The target is a trypsin-like serine protease from Azospirillum.

Target sequence: MSRQTGKRIVDLVRRTAIGSAVLAGVGACALNGTFEAPSAMPTLAPMLERVLPGVVSIAASGQFSAEEMALIRDPEFRAMLGLPKRMGPEEGRFLVQGSGIVIDALSGSILTTRHLVDGADEITVTLKDARSLPGRIVGTDAAGDIAVIQVEARDLAAVPLGNSDDLRVGDFVVAIGNPFGLAQTATLGIVSGLGARNPTEPDGSFIQTDASINPGNSGGALVTLRGELVGVNDSLIGSSVSNSGIGFAIPIARANRSIDRLLRRNVTRP

Starting nanobody sequence: QVQLVESGGGLVQVGGSLRLSCVVSGSISTNSKMGWYRQAPGKRREMVADIPYDGYTNYAGSVKGRFTISRDNAKKTSYLQMNNVKPEDTGVYYCRLNSYGDYWGQGTQVTVSS

Predicted complex (target, then binder):
Amino acid sequence: MSRQTGKRIVDLVRRTAIGSAVLAGVGACALNGTFEAPSAMPTLAPMLERVLPGVVSIAASGQFSAEEMALIRDPEFRAMLGLPKRMGPEEGRFLVQGSGIVIDALSGSILTTRHLVDGADEITVTLKDARSLPGRIVGTDAAGDIAVIQVEARDLAAVPLGNSDDLRVGDFVVAIGNPFGLAQTATLGIVSGLGARNPTEPDGSFIQTDASINPGNSGGALVTLRGELVGVNDSLIGSSVSNSGIGFAIPIARANRSIDRLLRRNVTRP
Amino acid sequence: QVQLVESGGGLVQVGGSLRLSCVVSGSISTNSKMGWYRQAPGKRREMVADIPYDGYTNYAGSVKGRFTISRDNAKKTSYLQMNNVKPEDTGVYYCRLNSYGDYWGQGTQVTVSS
């Protein structure tokens, strides 16, 4: 039998096997070579694995103001709330929990909302790897509801920046938080609105979404399906415009202007 | 102050290649995104390519497979390798840095001659 006849038989068997495997649908894993793994699009898990290390838990505590303390001490106010007549030793301090975003892994810079850290004298940052770190306020922007916190740590992971100016109504977004440092949250939605001015928010611009935004993920990340940061979740904005299934985020472009101003002030020291 | 300086623009023949560079002076964050945009006369500025700090890329459909973006974080530099250029690639190319702020370069002219 000639070599040429043997090659023809082998080639025919290869071509037939490829065609038959297509029809059977169960053949070799190389069936058509066009089968793509479902994990490319059916799940957000690979993207979230890259992003979640950059979303931290923030616990902020401080003393109540003299005005707040006077109210808390008021016997009628305490009776209305069912509280003991005598204050306990811990009733003079508040504790607020929420989320933050690592924006620079080298400097240890963390972005969050100002309302989360306002009035705090103690800030604890808890990472996905369970490290618990003291945080220091670098600065706040009250008008923008933005704060920058600093931690000293190695092996931080930053959430990559996206462009919030490129967002369109209907774009997919994921709201990410890390309340309490134990369980990370991720909620999927779309951009349901983009505002140049919100009557309840004086700086104007916002991202409206049906991704669930709540106090736990407030200060956390709003990301694209690629895991790029487009917003800072802000549960305070939603509290002034109550509507079921509507959440708000600060566009990252707006937050970055606040960050830039805050960092310039710190650079000018002699 | 963050400043962006583009270089490498000029005249290139259809089907040729050109490499643009953008050097950043000042601080950049580790979550920064670098990008290239272009504007032809009478058209809107459009995205060409972008690259985050950790190295994956995004391209406009019109340049995918022909252009390659890269960055060198140690040199604070982004590159746009333009291969198989077409007349519609003519325009002013702008470097963009999204970091602690949103920064743009002055632009560099690319002209594709037929």

All structures and binding changes described here are computational predictions, not measurements.

## Mutant 1: positions 31 and 100

Asn31Lys and Tyr100Leu, placed together in the starting design, shift predicted binding sharply for the worse. In CDR1, Asn31 hydrogen-bonds to the target backbone at Ile103, Val159 and Leu161. In CDR3, Tyr100 hydrogen-bonds to target Asp104 and rests against Ile259 and Leu263. The mutant cannot be placed reliably on the target, and the effects of its two swaps cannot be separated.

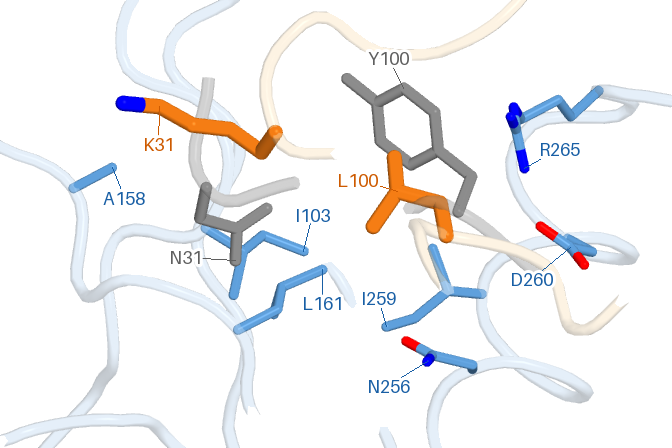
Asn31Lys and Tyr100Leu with target Ile103, Leu161 and Ile259, showing old side chains in gray, new ones in orange and target residues in blue. Here and below, any dashes link polar atoms that lie close in one sampled model; the text goes by what most predictions agree on, which may be fewer bonds.

## Mutant 2: position 100

The outcome of Tyr100Phe is no real change in predicted binding. Removing the hydroxyl ends the hydrogen bond to target Asp104, but the ring still lies against Ile259 and Leu263, suggesting that this hydrophobic contact matters more. Tyr100 is retained.

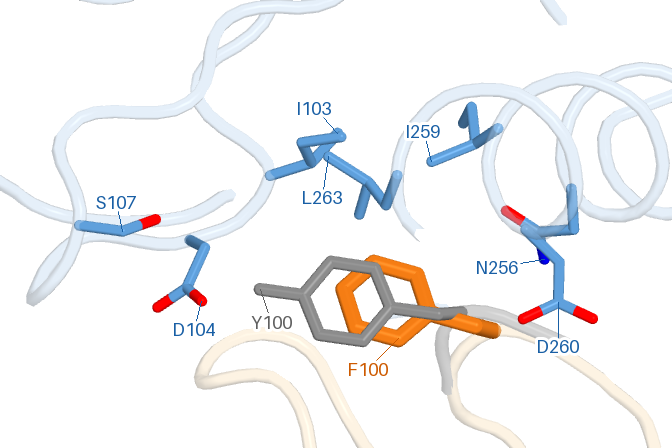
Tyr100Phe with target Asp104, Ile259 and Leu263.

## Mutant 3: position 98

For the Asn98Phe mutant, the computed strength of binding shrinks. Asn98, in CDR3, hydrogen-bonds to target Asn163 and the backbone of Gly162. A phenyl ring cannot form these bonds, which may explain why no dependable complex emerges.

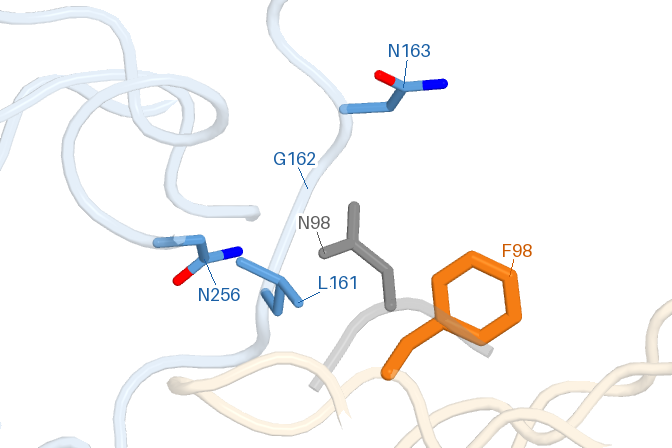
Asn98Phe with target Leu161, Gly162 and Asn163.

## Mutant 4: positions 29 and 101

Introducing Ser29Thr and Gly101Leu shifts modelled binding unfavorably. Ser29 in CDR1 only grazes target Ile103, Asp104 and Leu161, as Gly101 in CDR3 does target Asn256. Such faint contacts do not explain the loss, and the mutant's placement is uncertain.

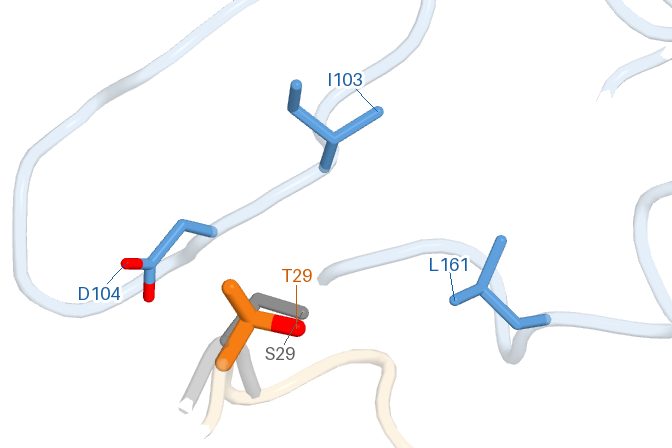
Ser29Thr with target Ile103, Asp104 and Leu161.

## Mutant 5: position 31

The outcome of Asn31Trp is a large loss of predicted binding, with no reliable bound structure. The small amide of Asn31 reaches the target backbone at Ile103 and Val159, where a bulky indole probably can neither fit nor bond in the same way.

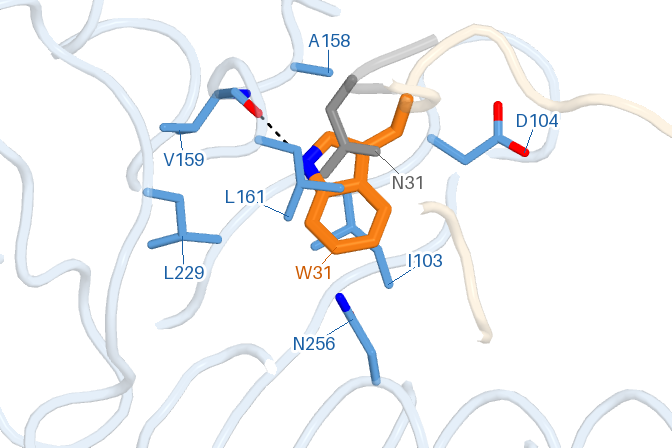
Asn31Trp with target Ile103, Val159 and Leu161.

## Mutant 6: position 102

For Asp102Ala, the expected strength of binding falls. Asp102 in CDR3 sits near target Asp165, so removing its charge should relieve a repulsion. Yet the mutant has no clear binding mode, a result the contacts leave unexplained.

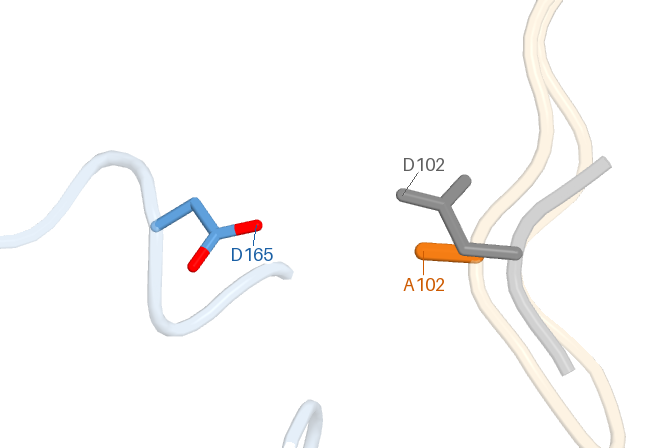
Asp102Ala with target Asp165.

## Mutant 7: positions 31 and 96

Asn31Arg and Arg96Asn, placed in the starting design, make predicted binding much weaker. The swaps replace the amide that bonds to the target backbone and a CDR3 arginine lying against target Asn163. No trustworthy complex results, which fits a need for Asn31, although either swap could be responsible.

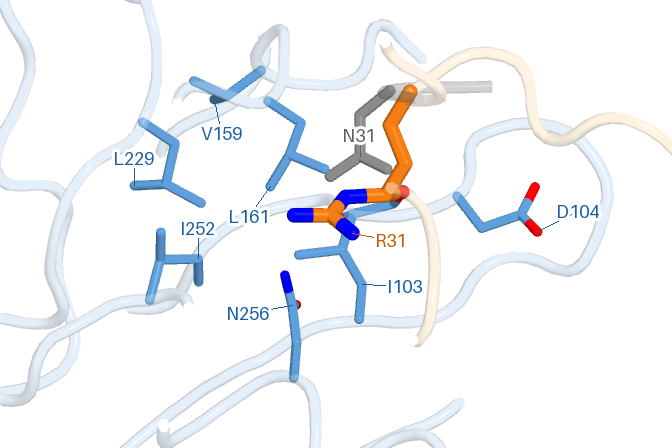
Asn31Arg with target Ile103, Val159 and Leu161.

## Mutant 8: positions 30 and 33

The outcome of Thr30Ser with Lys33Gly, both in CDR1, is a gain in predicted binding. Thr30 touches target Asp104 and Leu106 and bonds to the Ala105 backbone, whereas Ser30 hydrogen-bonds to Asp104. Gly33 gives up the lysine's salt bridge to target Glu228 and only brushes Leu161. Binder Ser99 also loses its backbone hydrogen bond to target Asn256. These changes do not readily explain the gain, and neither swap can be credited alone. Both are carried forward in the best design so far.

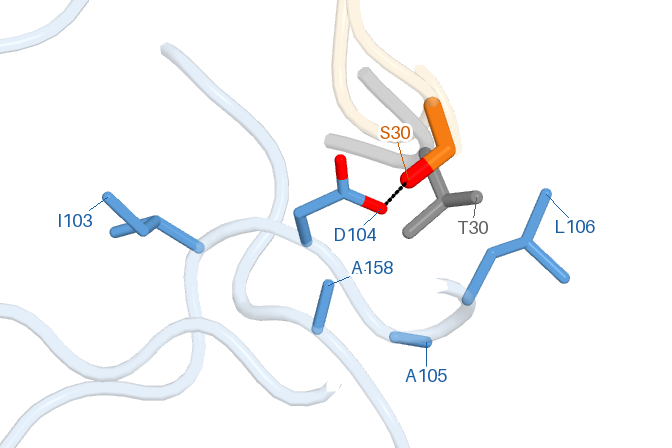
Thr30Ser with target Asp104, Ala105 and Leu106.

## Mutant 9: positions 52 and 101

With Pro52Gly and Gly101Arg, computed binding strength drops steeply from that of the best design so far. Pro52 in CDR2 scarcely meets target Glu228, and Gly101 scarcely meets target Asn256. Exchanging proline and glycine residues may disturb loop shape, but there is no credible bound model to confirm this.

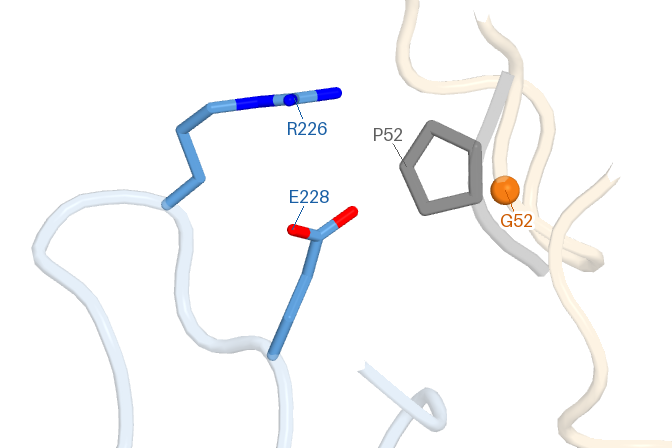
Pro52Gly, overlaid on the earlier design's pose, with target Arg226 and Glu228.

## Mutant 10: position 52

Pro52Leu, when placed in the best design so far, shifts predicted binding favorably. Where proline hardly reaches the target, leucine settles against its Pro160 and Glu228, plausibly filling spare room. Elsewhere, binder Tyr56 now meets target Arg226, Ser99 regains its bond to target Asn256, and Asp102 is no longer close to target Asp165. The swap is kept.

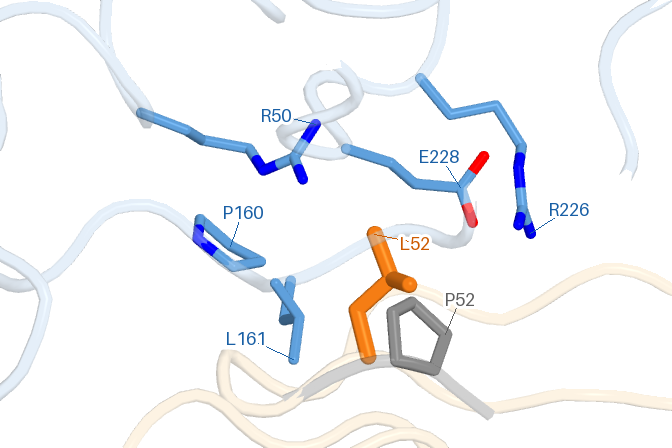
Pro52Leu with target Pro160, Arg226 and Glu228.

## Mutant 11: positions 50 and 96

The outcome of Asp50Glu with Arg96Asn is a large loss of modelled binding. In the best design so far, Asp50 in CDR2 forms a salt bridge with target Arg226, as Arg96 does with target Asp166. Lengthening the acid or removing the positive charge could upset these pairs, though the mutant's orientation is unresolved.

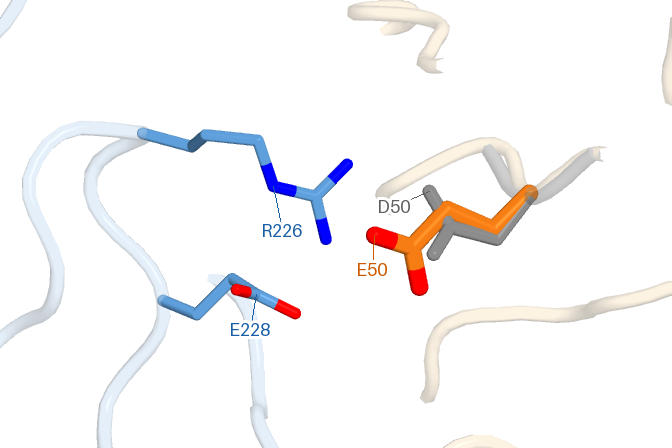
Asp50Glu, overlaid on the earlier design's pose, with target Arg226 and Glu228.

## Mutant 12: position 98

For Asn98Leu, predicted binding strength shrinks greatly, leaving no convincing complex. By this stage Asn98 hydrogen-bonds to the target backbone at Leu161 and Gly162. Leucine is similar in size but nonpolar, which points to lost hydrogen bonding as the cause.

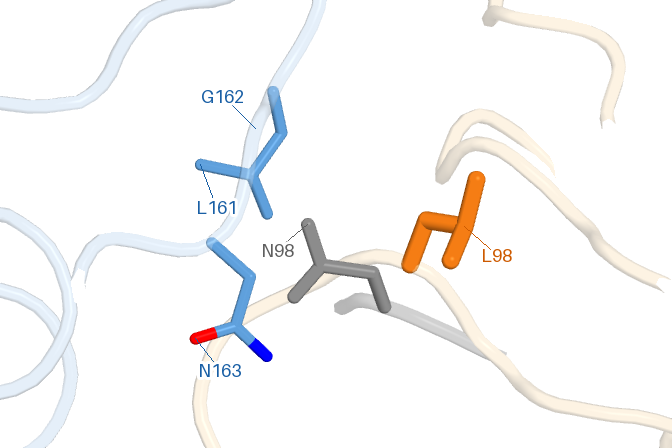
Asn98Leu, overlaid on the earlier design's pose, with target Leu161, Gly162 and Asn163.

## Mutant 13: position 54

Placing Asp54Ala in the best design so far weakens computed binding severely. Asp54 in CDR2 forms a salt bridge with target Arg50 and leans on Pro160. Alanine cannot supply the charge, a likely reason that the mutant finds no clear position on the target.

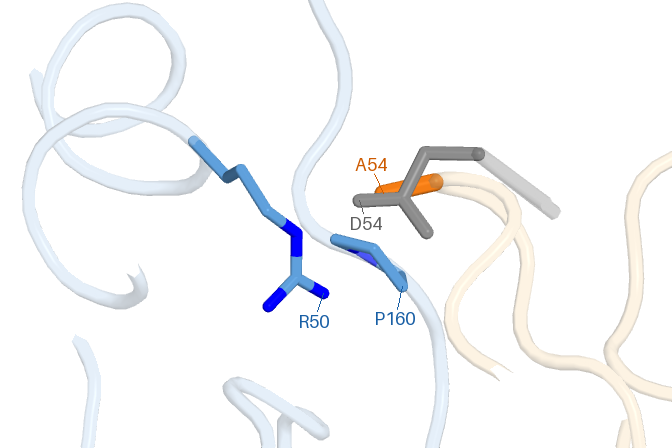
Asp54Ala, overlaid on the earlier design's pose, with target Arg50 and Pro160.

## Mutant 14: position 98

The outcome of Asn98Thr is a large loss of predicted binding, and the bound arrangement is uncertain. Threonine is polar but shorter and branched, so it probably cannot reproduce the amide's bonds to the target backbone at Leu161 and Gly162. Polarity alone appears insufficient.

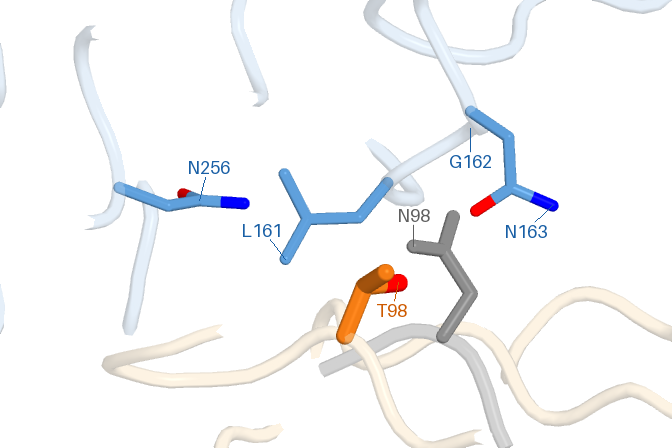
Asn98Thr with target Leu161, Gly162 and Asn163.

## Mutant 15: positions 52 and 102

With Leu52Glu and Asp102Tyr, expected binding strength falls sharply. Leu52 lies against target Pro160 and Glu228, while Asp102 now hydrogen-bonds to target Asn163. A glutamate could repel Glu228, and a tyrosine could disrupt the hydrogen bond, but neither effect is isolated and the mutant's structure on the target is unreliable.

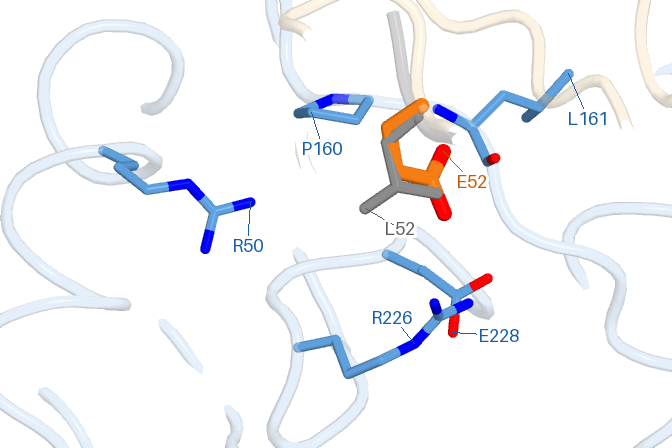
Leu52Glu, overlaid on the earlier design's pose, with target Pro160 and Glu228.

## Mutant 16: position 30

Ser30His, when placed in the best design so far, shifts predicted binding favorably. Serine engages only target Asp104, whereas histidine lies across Asp104, Ala105 and Leu106 and hydrogen-bonds to the Ala105 backbone. This broader contact seems to outweigh losing the serine's hydrogen bond and the contact between binder Asn31 and target Pro160. The swap is kept.

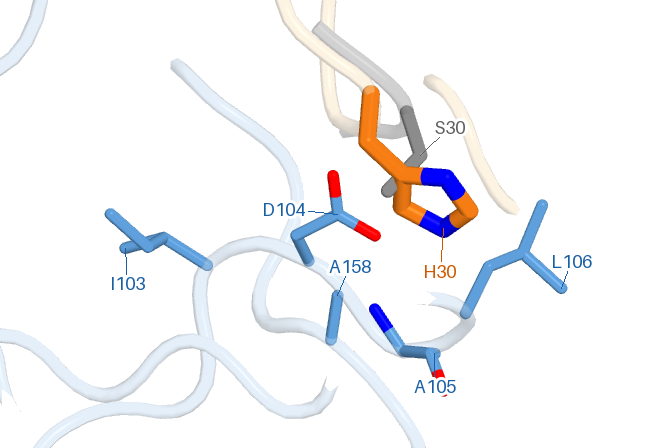
Ser30His with target Asp104, Ala105 and Leu106.

## What the target favors

The best design overall carries Thr30His, Lys33Gly and Pro52Leu relative to the start, and its predicted binding is far better.

Final sequence: QVQLVESGGGLVQVGGSLRLSCVVSGSISHNSGMGWYRQAPGKRREMVADILYDGYTNYAGSVKGRFTISRDNAKKTSYLQMNNVKPEDTGVYYCRLNSYGDYWGQGTQVTVSS

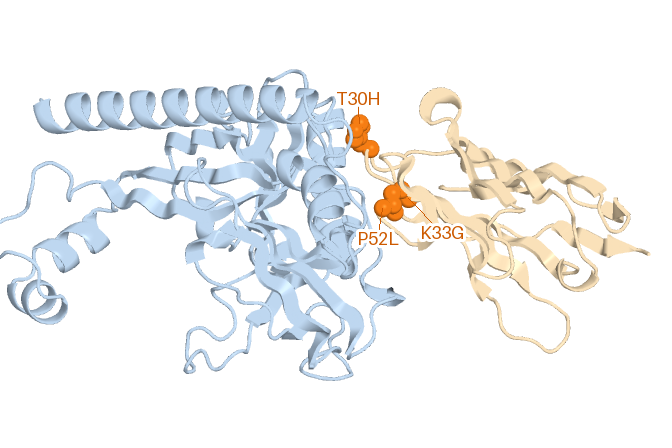
The final complex, with the target in pale blue, the binder in pale orange and side chains that differ from the start as orange spheres.

The predictions favor asparagine at binder positions 31 and 98, where compact amides bond to the backbone of the target loop spanning Val159 to Gly162. Every mutant replacing either one fares worse. Around them, the models favor side chains that cover the target surface: histidine at 30 against Asp104 to Leu106, leucine at 52 against Pro160, Arg226 and Glu228, and an aromatic ring at 100 against the helix bearing Ile259 and Leu263, with the hydroxyl apparently optional.

The favored charges complement the target, with binder Asp50, Asp54 and Arg96 pairing with target Arg226, Arg50 and Asp166, respectively, though only Asp54 is tested alone. Not every salt bridge is needed, since that of binder Lys33 disappears in an improved design.

The predictions argue against bulky or basic residues at binder position 31, nonpolar or short branched residues at 98, and trimming Asp54 or Asp102 to alanine. On the weaker evidence of paired swaps, they also disfavor glycine or glutamate at 52 and large side chains in place of Gly101.